# Nanobody edits against a Comamonas phage tail assembly protein

The target was a phage tail assembly protein from Comamonas, or possibly one domain of it. The binding site combined a short strand and its flanking loops with a largely helical surface near the C-terminus. All structures and binding outcomes described here came from computation, with no experimental measurement behind them.

Target sequence: MQTAEQITAGAAPDPSQVNPVELNTVTLQQPIKRGDTTITKVQLRVPLGGALRGIVLPELMHMQADAIMLVLPRITTPTLVKQEVENMHPADLVACGAMITRFLVPDSVMESLQQ

Starting nanobody (VHH): QVKLEESGGGLVQAGGSLRLSCAASERASRIFAMAWFRQAPGAEREFVAVIHFFFGSIYYADSVKGRFTISRDNAKVTVYLQMNNLKREDTAVYFCAVQVNVGFLKKPEYFDYWGQGTQVTVSS

Computed backbone of the complex, before any changes:
């Protein structure tokens, strides 16, 4: 009997073996319209100290909405403006916050915060 | 690089059960979702089930609701697919997939790393 052992023909390629995985991206559930263009995905950069100026770090680490909205214009590609961030779908705002917390805390601390 | 190791496939009679598992080489805090997809011969890969690691939400394809249950081991980065009341149309290669960038949960193109697949064959 060969059926359980004959699985690799027709298997989908592993994307990570051919092309590098793009990192730190959030695909938006609600795309952001900017005139004739539409932003469907944003890439987040690690916020260096200048990008954190004026931000209360414990609030950002605990995903406070105001803190997330303040930092996003400073670290997004394409750069989001304040009005766009303030009108972001709540699920998208939370997704961005989750990505930011991966930048700010060690994995062990991060796991404690999520549990 | 995230490596995925699937197990639990095999041959089973219609009405029977199988439990698939998938272990990931990445920490849970780095994963947004893990999912099962399946592909029958000559068909496109289709969504089966997903568990979101950050939000905790779980979604199933309509064709498997009530029969399949996805779960995770909180101590390990491992997900399971309990498949009950199996039917001939469930015959497929089942793939585990991991999302490390945030994207849609039911579409294969938004999953970043994939296992090699495990065959599930349901005999009449």
């Amino acid at each position: 009997m060969q059926t359980a052992e004959q699985i690799t023909a027709g298997a989908a390629p592993d994307p990570s073996q051919v092309n590098p995985v793009e990192l730190n991206t959030v695909t938006l559930q609600q795309p952001i319209k900017r005139g004739d263009t539409t932003i469907t995905k944003v890439q987040l950069r690690v916020p260096l100290g200048g990008a954190l100026r004026g931000i209360v770090l414990p609030e950002l680490m605990h995903m406070q909405a105001d803190a997330i909205m303040l930092v996003l214009p400073r670290i997004t590609t394409p750069t989001l403006v304040k009005q766009e961030v303030e009108n972001m779908h709540p699920a998208d705002l939370v997704a961005c916050g989750a990505m930011i917390t991966r930048f700010l805390v060690p994995d062990s601390v991060m796991e404690s915060l999520q549990q | 690089q995230v490596k995925l190791e699937e197990s639990g496939g095999g041959l089973v009679q219609a009405g029977g059960s199988l439990r698939l598992s998938c272990a990931a080489s990445e920490r849970a805090s780095r994963i947004f979702a893990m999912a099962w997809f399946r592909q029958a011969p000559g068909a496109e890969r289709e969504f089966v089930a997903v568990i979101h690691f950050f939000f905790g939400s779980i979604y199933y394809a309509d064709s498997v609701k009530g029969r399949f249950t996805i779960s995770r081991d909180n101590a390990k980065v491992t997900v399971y697919l309990q498949m009950n009341n199996l039917k001939r149309e469930d015959t497929a290669v089942y793939f585990c997939a991991v999302q490390v960038n945030v994207g849609f949960l039911k579409k294969p193109e938004y999953f970043d790393y994939w296992g090699q697949g495990t065959q599930v064959t349901v005999s009449s």

Residues are numbered sequentially along each chain, without an antibody numbering scheme.

At the outset, the nanobody's CDR3 ran along the target strand at T25 and T27. CDR2 rested against target M63, V94 and A98, while the CDR1 arginines R27 and R30 formed salt bridges with the acidic patch at target D107 and E111. Each mutant was compared with the working design, the best one up to that point.

## CDR2 and the strand-facing part of CDR3

The first edit, I58T, replaced a CDR2 isoleucine that had no steady contact with the target. It was predicted to weaken binding and was dropped. The mutant gave no reliable pose, so the cause remained uncertain.

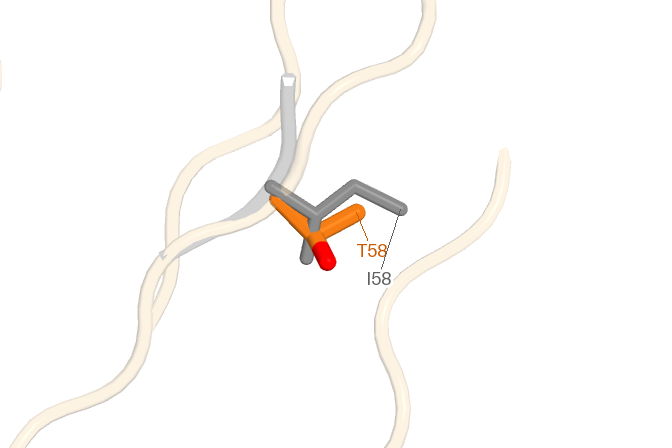
I58T laid onto the earlier design's pose, with no target residue near enough to draw; close-ups show the old side chain in gray, the new one in orange and target residues in blue. Each close-up shows one of several predicted models, with close polar atoms joined by dashes; the description keeps to bonds found in a majority of the models.

V102G removed a CDR3 side chain that lay against target V26 and A95, at a position whose backbone hydrogen-bonded to that of target T25 and T27. The edit was predicted to improve binding and entered the working design. Glycine kept the backbone pairing, and binder S29 gained a backbone hydrogen bond to target Q114. Losing the valine may have let the loop settle more comfortably between strand and helix.

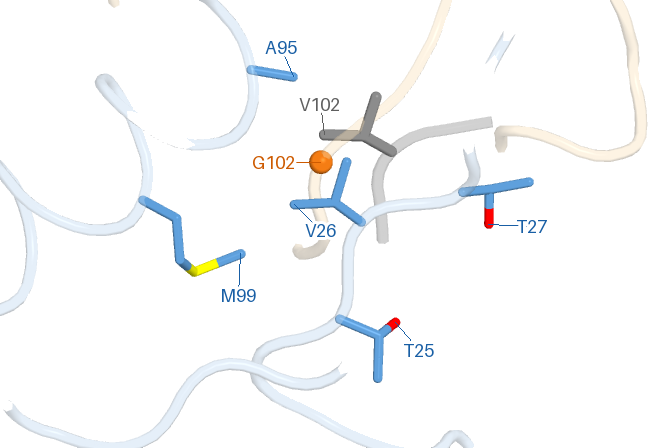
V102G with target T25, V26, T27, A95 and M99.

## The middle of CDR3

K106F put an aromatic ring in place of a lysine that made no lasting target contact. This mutant was predicted to strengthen binding and became the working design. The phenylalanine made no lasting contact either, so the interface offered no direct explanation.

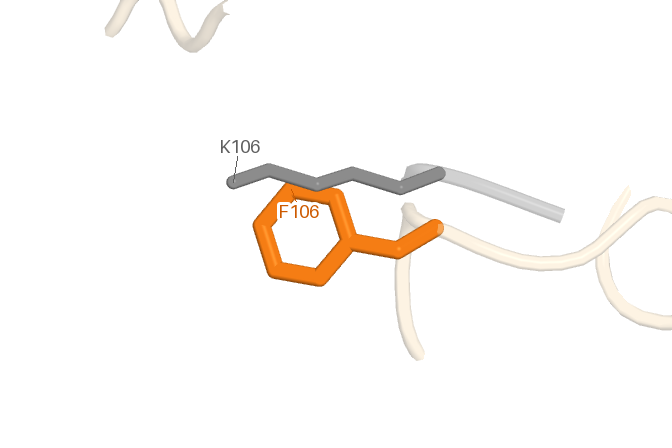
K106F, with no target residue close enough to show.

Next door, L105G stripped the side chain from another CDR3 residue without a steady partner on the target. The change was predicted to improve binding and was carried forward. G105 itself stayed out of contact, but binder F104 now packed against target A91 and V94, and binder F32 moved from target A98, M99 and R102 to A95. Glycine's backbone freedom probably helped the loop lay F104 on the helix.

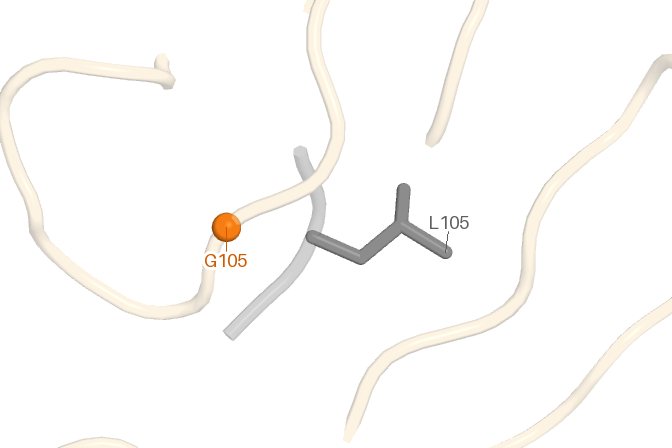
L105G, with no target residue within drawing range.

P108A replaced a CDR3 proline that also lacked a steady contact. Predicted binding was essentially unchanged, and the proline stayed. Alanine found no partner, and the loop apparently did not depend on the proline's rigidity.

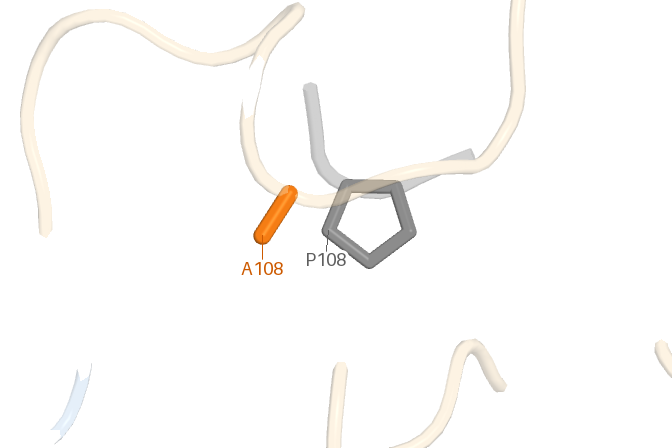
P108A, with no target residue nearby to draw.

## Between the target's strand and helices

G102V restored valine where glycine paired with target T25 and T27, now with F106 and G105 in place. It was predicted to impair binding severely, so glycine remained. The pairing survived, and valine touched target A95 and M99. However, binder F32 lost target A95, F104 lost A91, and R30 lost its backbone hydrogen bond to target R102. A new backbone hydrogen bond from F104 to target Q29 did not compensate. The valine seemed to claim space at its neighbours' expense.

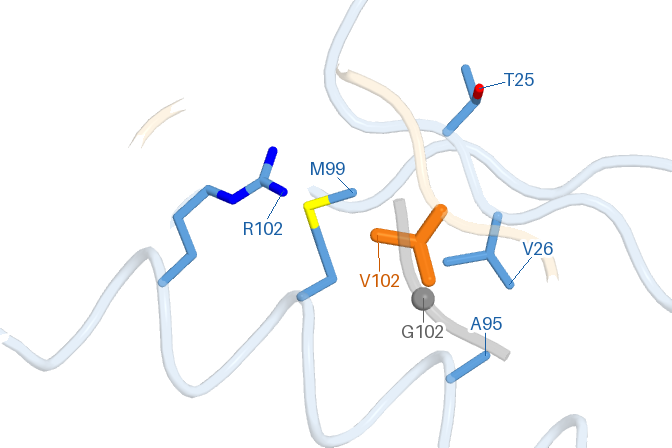
G102V with target T25, V26, A95, M99 and R102.

In CDR2, F54I exchanged a ring that packed against target M63, A98 and M110 for a smaller, branched side chain. The mutant was predicted to bind about as well and was not adopted. Isoleucine retained only A98, the pose shifted, and binder S29 left target D107. The ring's wider reach was apparently dispensable when another hydrophobic residue took its place.

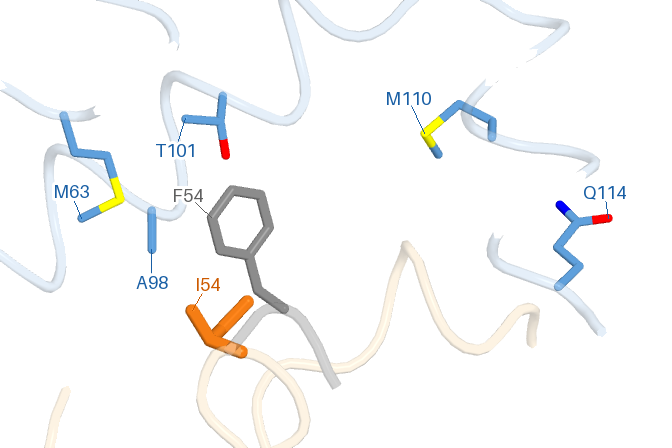
F54I with target M63, A98, T101, M110 and Q114.

G103S added a small polar side chain to a CDR3 glycine that just grazed target V26, T27 and A95. This was predicted to weaken binding sharply, and it was discarded. Serine brushed only T27, while binder F55 gained target A98. Such modest changes hardly explained the penalty, though the loop may need a backbone conformation that favors glycine.

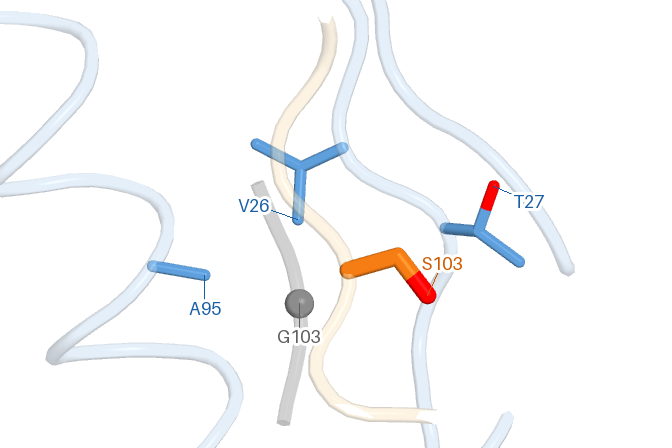
G103S with target V26, T27 and A95.

## The loop before the target strand

Toward the end of CDR3, D112Y replaced an aspartate resting against target V21. The tyrosine was predicted to impair binding greatly and was not kept. It packed against target E22 instead, and the pose shifted. Binder V100 gained target E22 and L23, and N101 traded its hydrogen bond to the E22 backbone for one to T27. In CDR1, S29 lost target E111 and R30 lost its hydrogen bond to target R102. Accommodating the ring seemed to disturb even the far side of the interface.

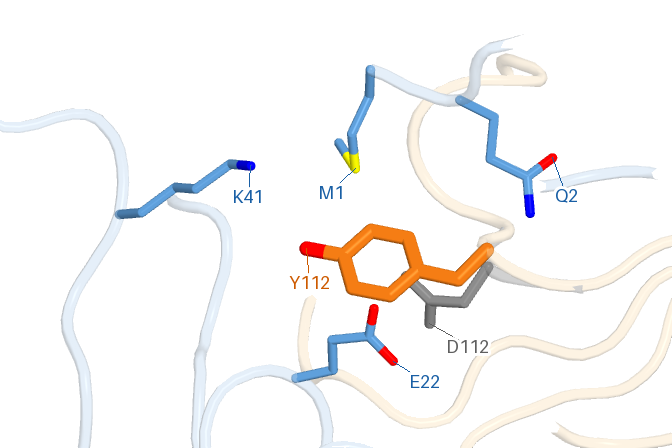
D112Y, with the old binder laid onto the new pose, beside target M1, Q2, E22 and K41.

## Around the helical face

F32I changed the CDR1 phenylalanine that sat on target A95. Binding was predicted to weaken substantially, so the ring stayed. Isoleucine contacted target M99 instead, and binder N101 lost a hydrogen bond to target T25. A shorter, branched side chain probably could not fill the same space beside CDR3.

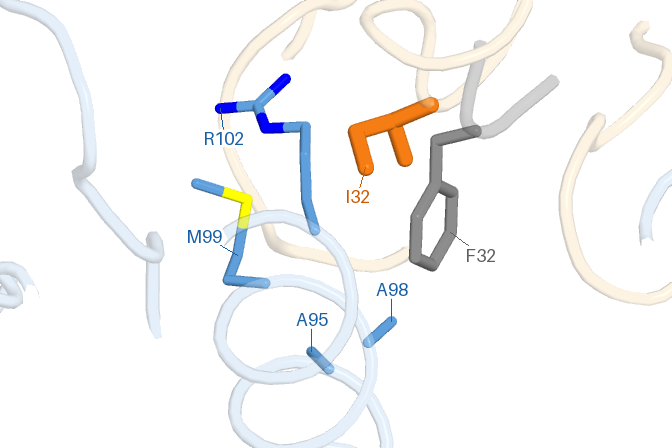
F32I with target A95, A98, M99 and R102.

G102H placed an imidazole at the CDR3 position paired with target T25 and T27. It was predicted to impair binding and was set aside. Histidine kept the pairing, hydrogen-bonded to the target A95 backbone and packed against A95, A98 and M99, while binder F55 gained A98. Yet the pose shifted and, as with valine, binder F32 lost A95 and R30 lost its hydrogen bond to target R102. Both side chains seemed to intrude, although histidine's smaller penalty showed that size alone did not set the cost.

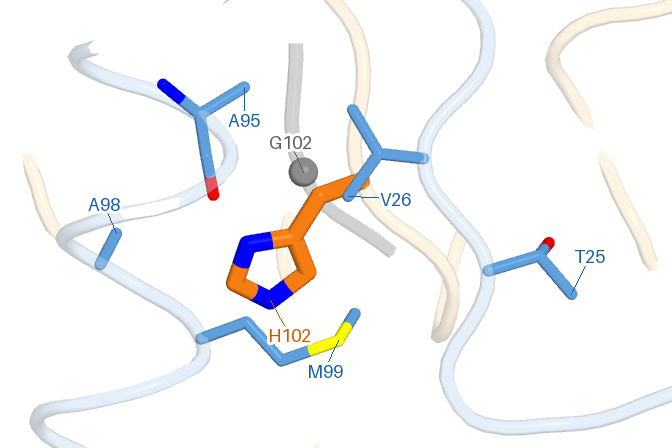
G102H with target T25, V26, A95, A98 and M99.

F104G removed the CDR3 ring covering target A91, V94 and A95. This edit was predicted to weaken binding and was not retained. Glycine made no steady contact, and binder F32 slid from A95 back to target A98, M99 and R102. The ring probably both buried a nonpolar patch and helped position F32.

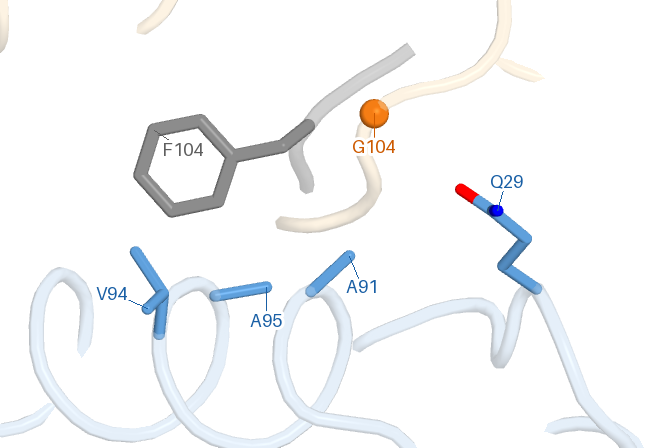
F104G with target Q29, A91, V94 and A95.

## Contacts on either side of the strand

N101T altered a CDR3 asparagine that hydrogen-bonded to the backbone of target E22, N24 and T25, made a further bond to T25, and packed against L23 and T25. Threonine was predicted to impair binding, leaving asparagine in place. Only the packing on T25 remained, and binder S29 lost target E111. An amide can donate and accept hydrogen bonds through separate atoms, an arrangement that threonine's shorter reach and lone hydroxyl probably could not reproduce.

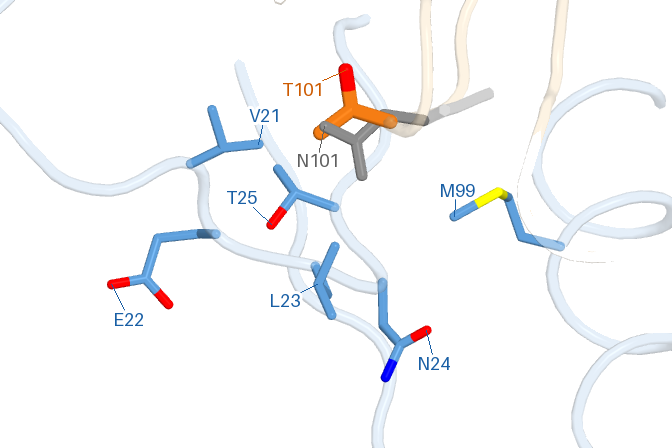
N101T with target V21, E22, L23, N24, T25 and M99.

F104D put a carboxylate where the ring met target A91, V94 and A95. It was predicted to weaken binding markedly and was rejected. Aspartate only skimmed target T27 and Q29, and binder F32 again moved from A95 to target A98, M99 and R102. The penalty exceeded glycine's, plausibly because a charge beside a nonpolar patch added to the cost of losing the ring.

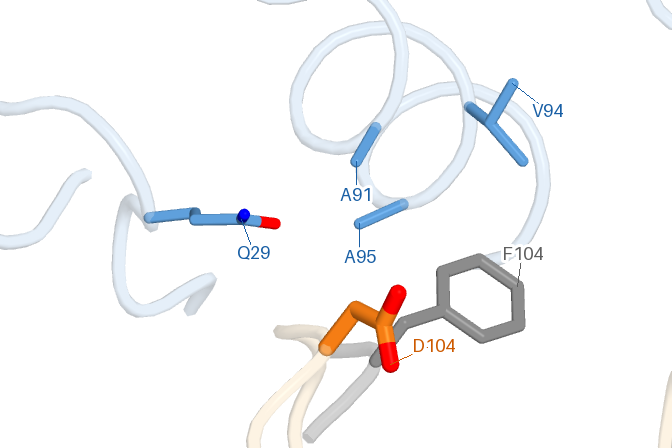
F104D with target Q29, A91, V94 and A95.

D112I made the CDR3 residue beside target V21 hydrophobic. The edit was predicted to impair binding heavily and went no further. Isoleucine packed against target V18 in a shifted pose. Binder N101 lost target L23 and its bond to the E22 backbone, and R30 again lost its hydrogen bond to target R102. Although valine is nonpolar, a greasier neighbour did not appear to suit it here.

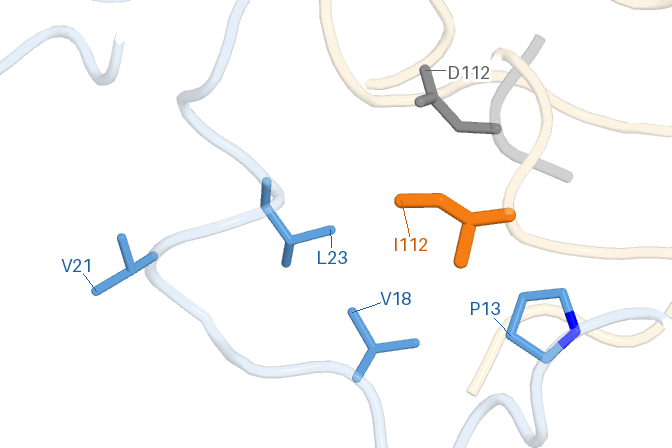
D112I with target P13, V18, V21 and L23.

D112N kept the shape of the aspartate against target V21 but removed its charge. This too was predicted to weaken binding, though less than tyrosine or isoleucine, and aspartate was retained. Asparagine held V21 and hydrogen-bonded to the backbone of target N19 and P20. Binder P108 gained a backbone bond to target N19, V100 reached V21 and N101 packed on E22, but N101 lost L23 and hydrogen bonds to N24 and T25. Every replacement at 112 had disturbed N101, suggesting that aspartate helped preserve that network.

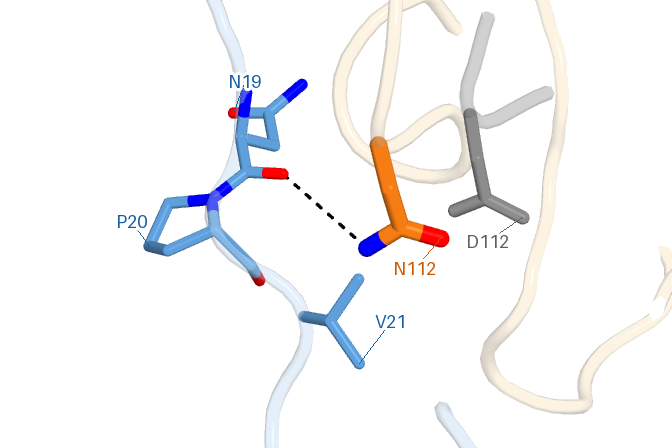
D112N with target N19, P20 and V21.

## CDR2 and CDR1 along the helices

F53T replaced a CDR2 ring that made only glancing contact with target Q114. The mutant was predicted to impair binding and was passed over. Threonine touched Q114 just as lightly, so the contacts left the loss unexplained.

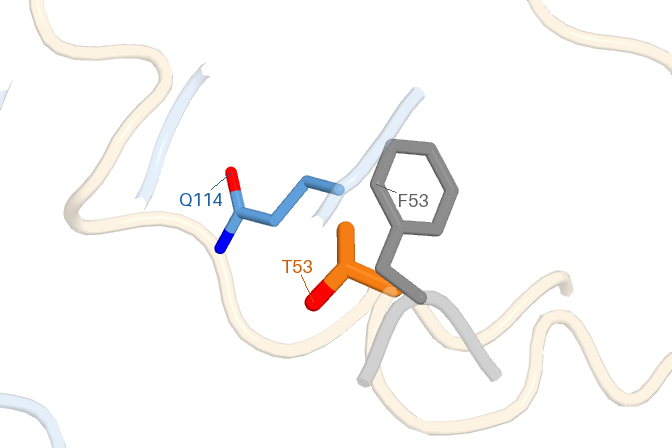
F53T with target Q114.

F32L substituted leucine for the CDR1 ring on target A95. It was predicted to weaken binding considerably, and phenylalanine stayed. Leucine packed against target R102 instead. Neither aliphatic replacement had held A95, suggesting that the ring's shape and reach mattered beyond its hydrophobicity.

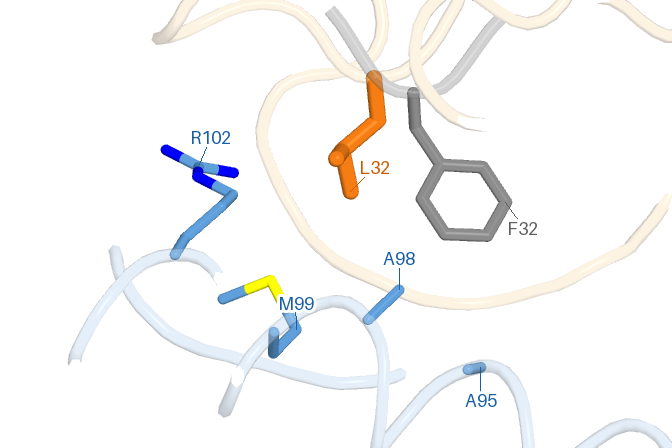
F32L with target A95, A98, M99 and R102.

## The whole interface

The best design carried V102G, K106F and L105G, all in CDR3. It was predicted to bind far more strongly than the starting nanobody, with moderate confidence in the modelled interface.

Final nanobody: QVKLEESGGGLVQAGGSLRLSCAASERASRIFAMAWFRQAPGAEREFVAVIHFFFGSIYYADSVKGRFTISRDNAKVTVYLQMNNLKREDTAVYFCAVQVNGGFGFKPEYFDYWGQGTQVTVSS

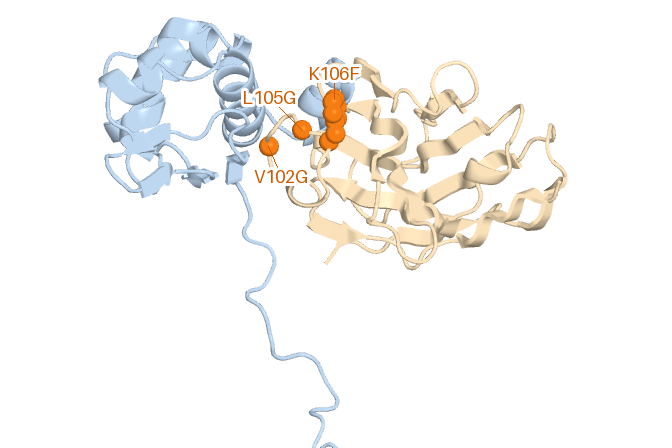
The final complex, with the target in pale blue, the binder in pale orange and side chains that differ from the start as orange spheres.

## What the target wants from a binder

The predictions favored a CDR3 lying close along the target strand, with glycine at binder 102 pairing with target T25 and T27, glycine at 103, and the N101 amide bonding to the backbone of target E22, N24 and T25. On the helical face, they favored phenylalanine at binder 104 over target A91, V94 and A95, and at binder 32 against A95. Aspartate was preferred at binder 112, beside target V21.

Binder G105, F106, F53 and I58 were favored despite little or no direct contact, while 54 tolerated isoleucine and 108 alanine. The salt bridges from binder R27 and R30 to the target's acidic patch were still present in the final design but were never tested.

The changes to avoid, by these predictions, were side chains at binder 102 or 103, aliphatic replacements at 32, a shorter residue at 101, loss of the ring at 104 (especially to an acid), and bulky or hydrophobic residues at 112. New contacts were repeatedly not enough when they displaced those already holding the strand and helix.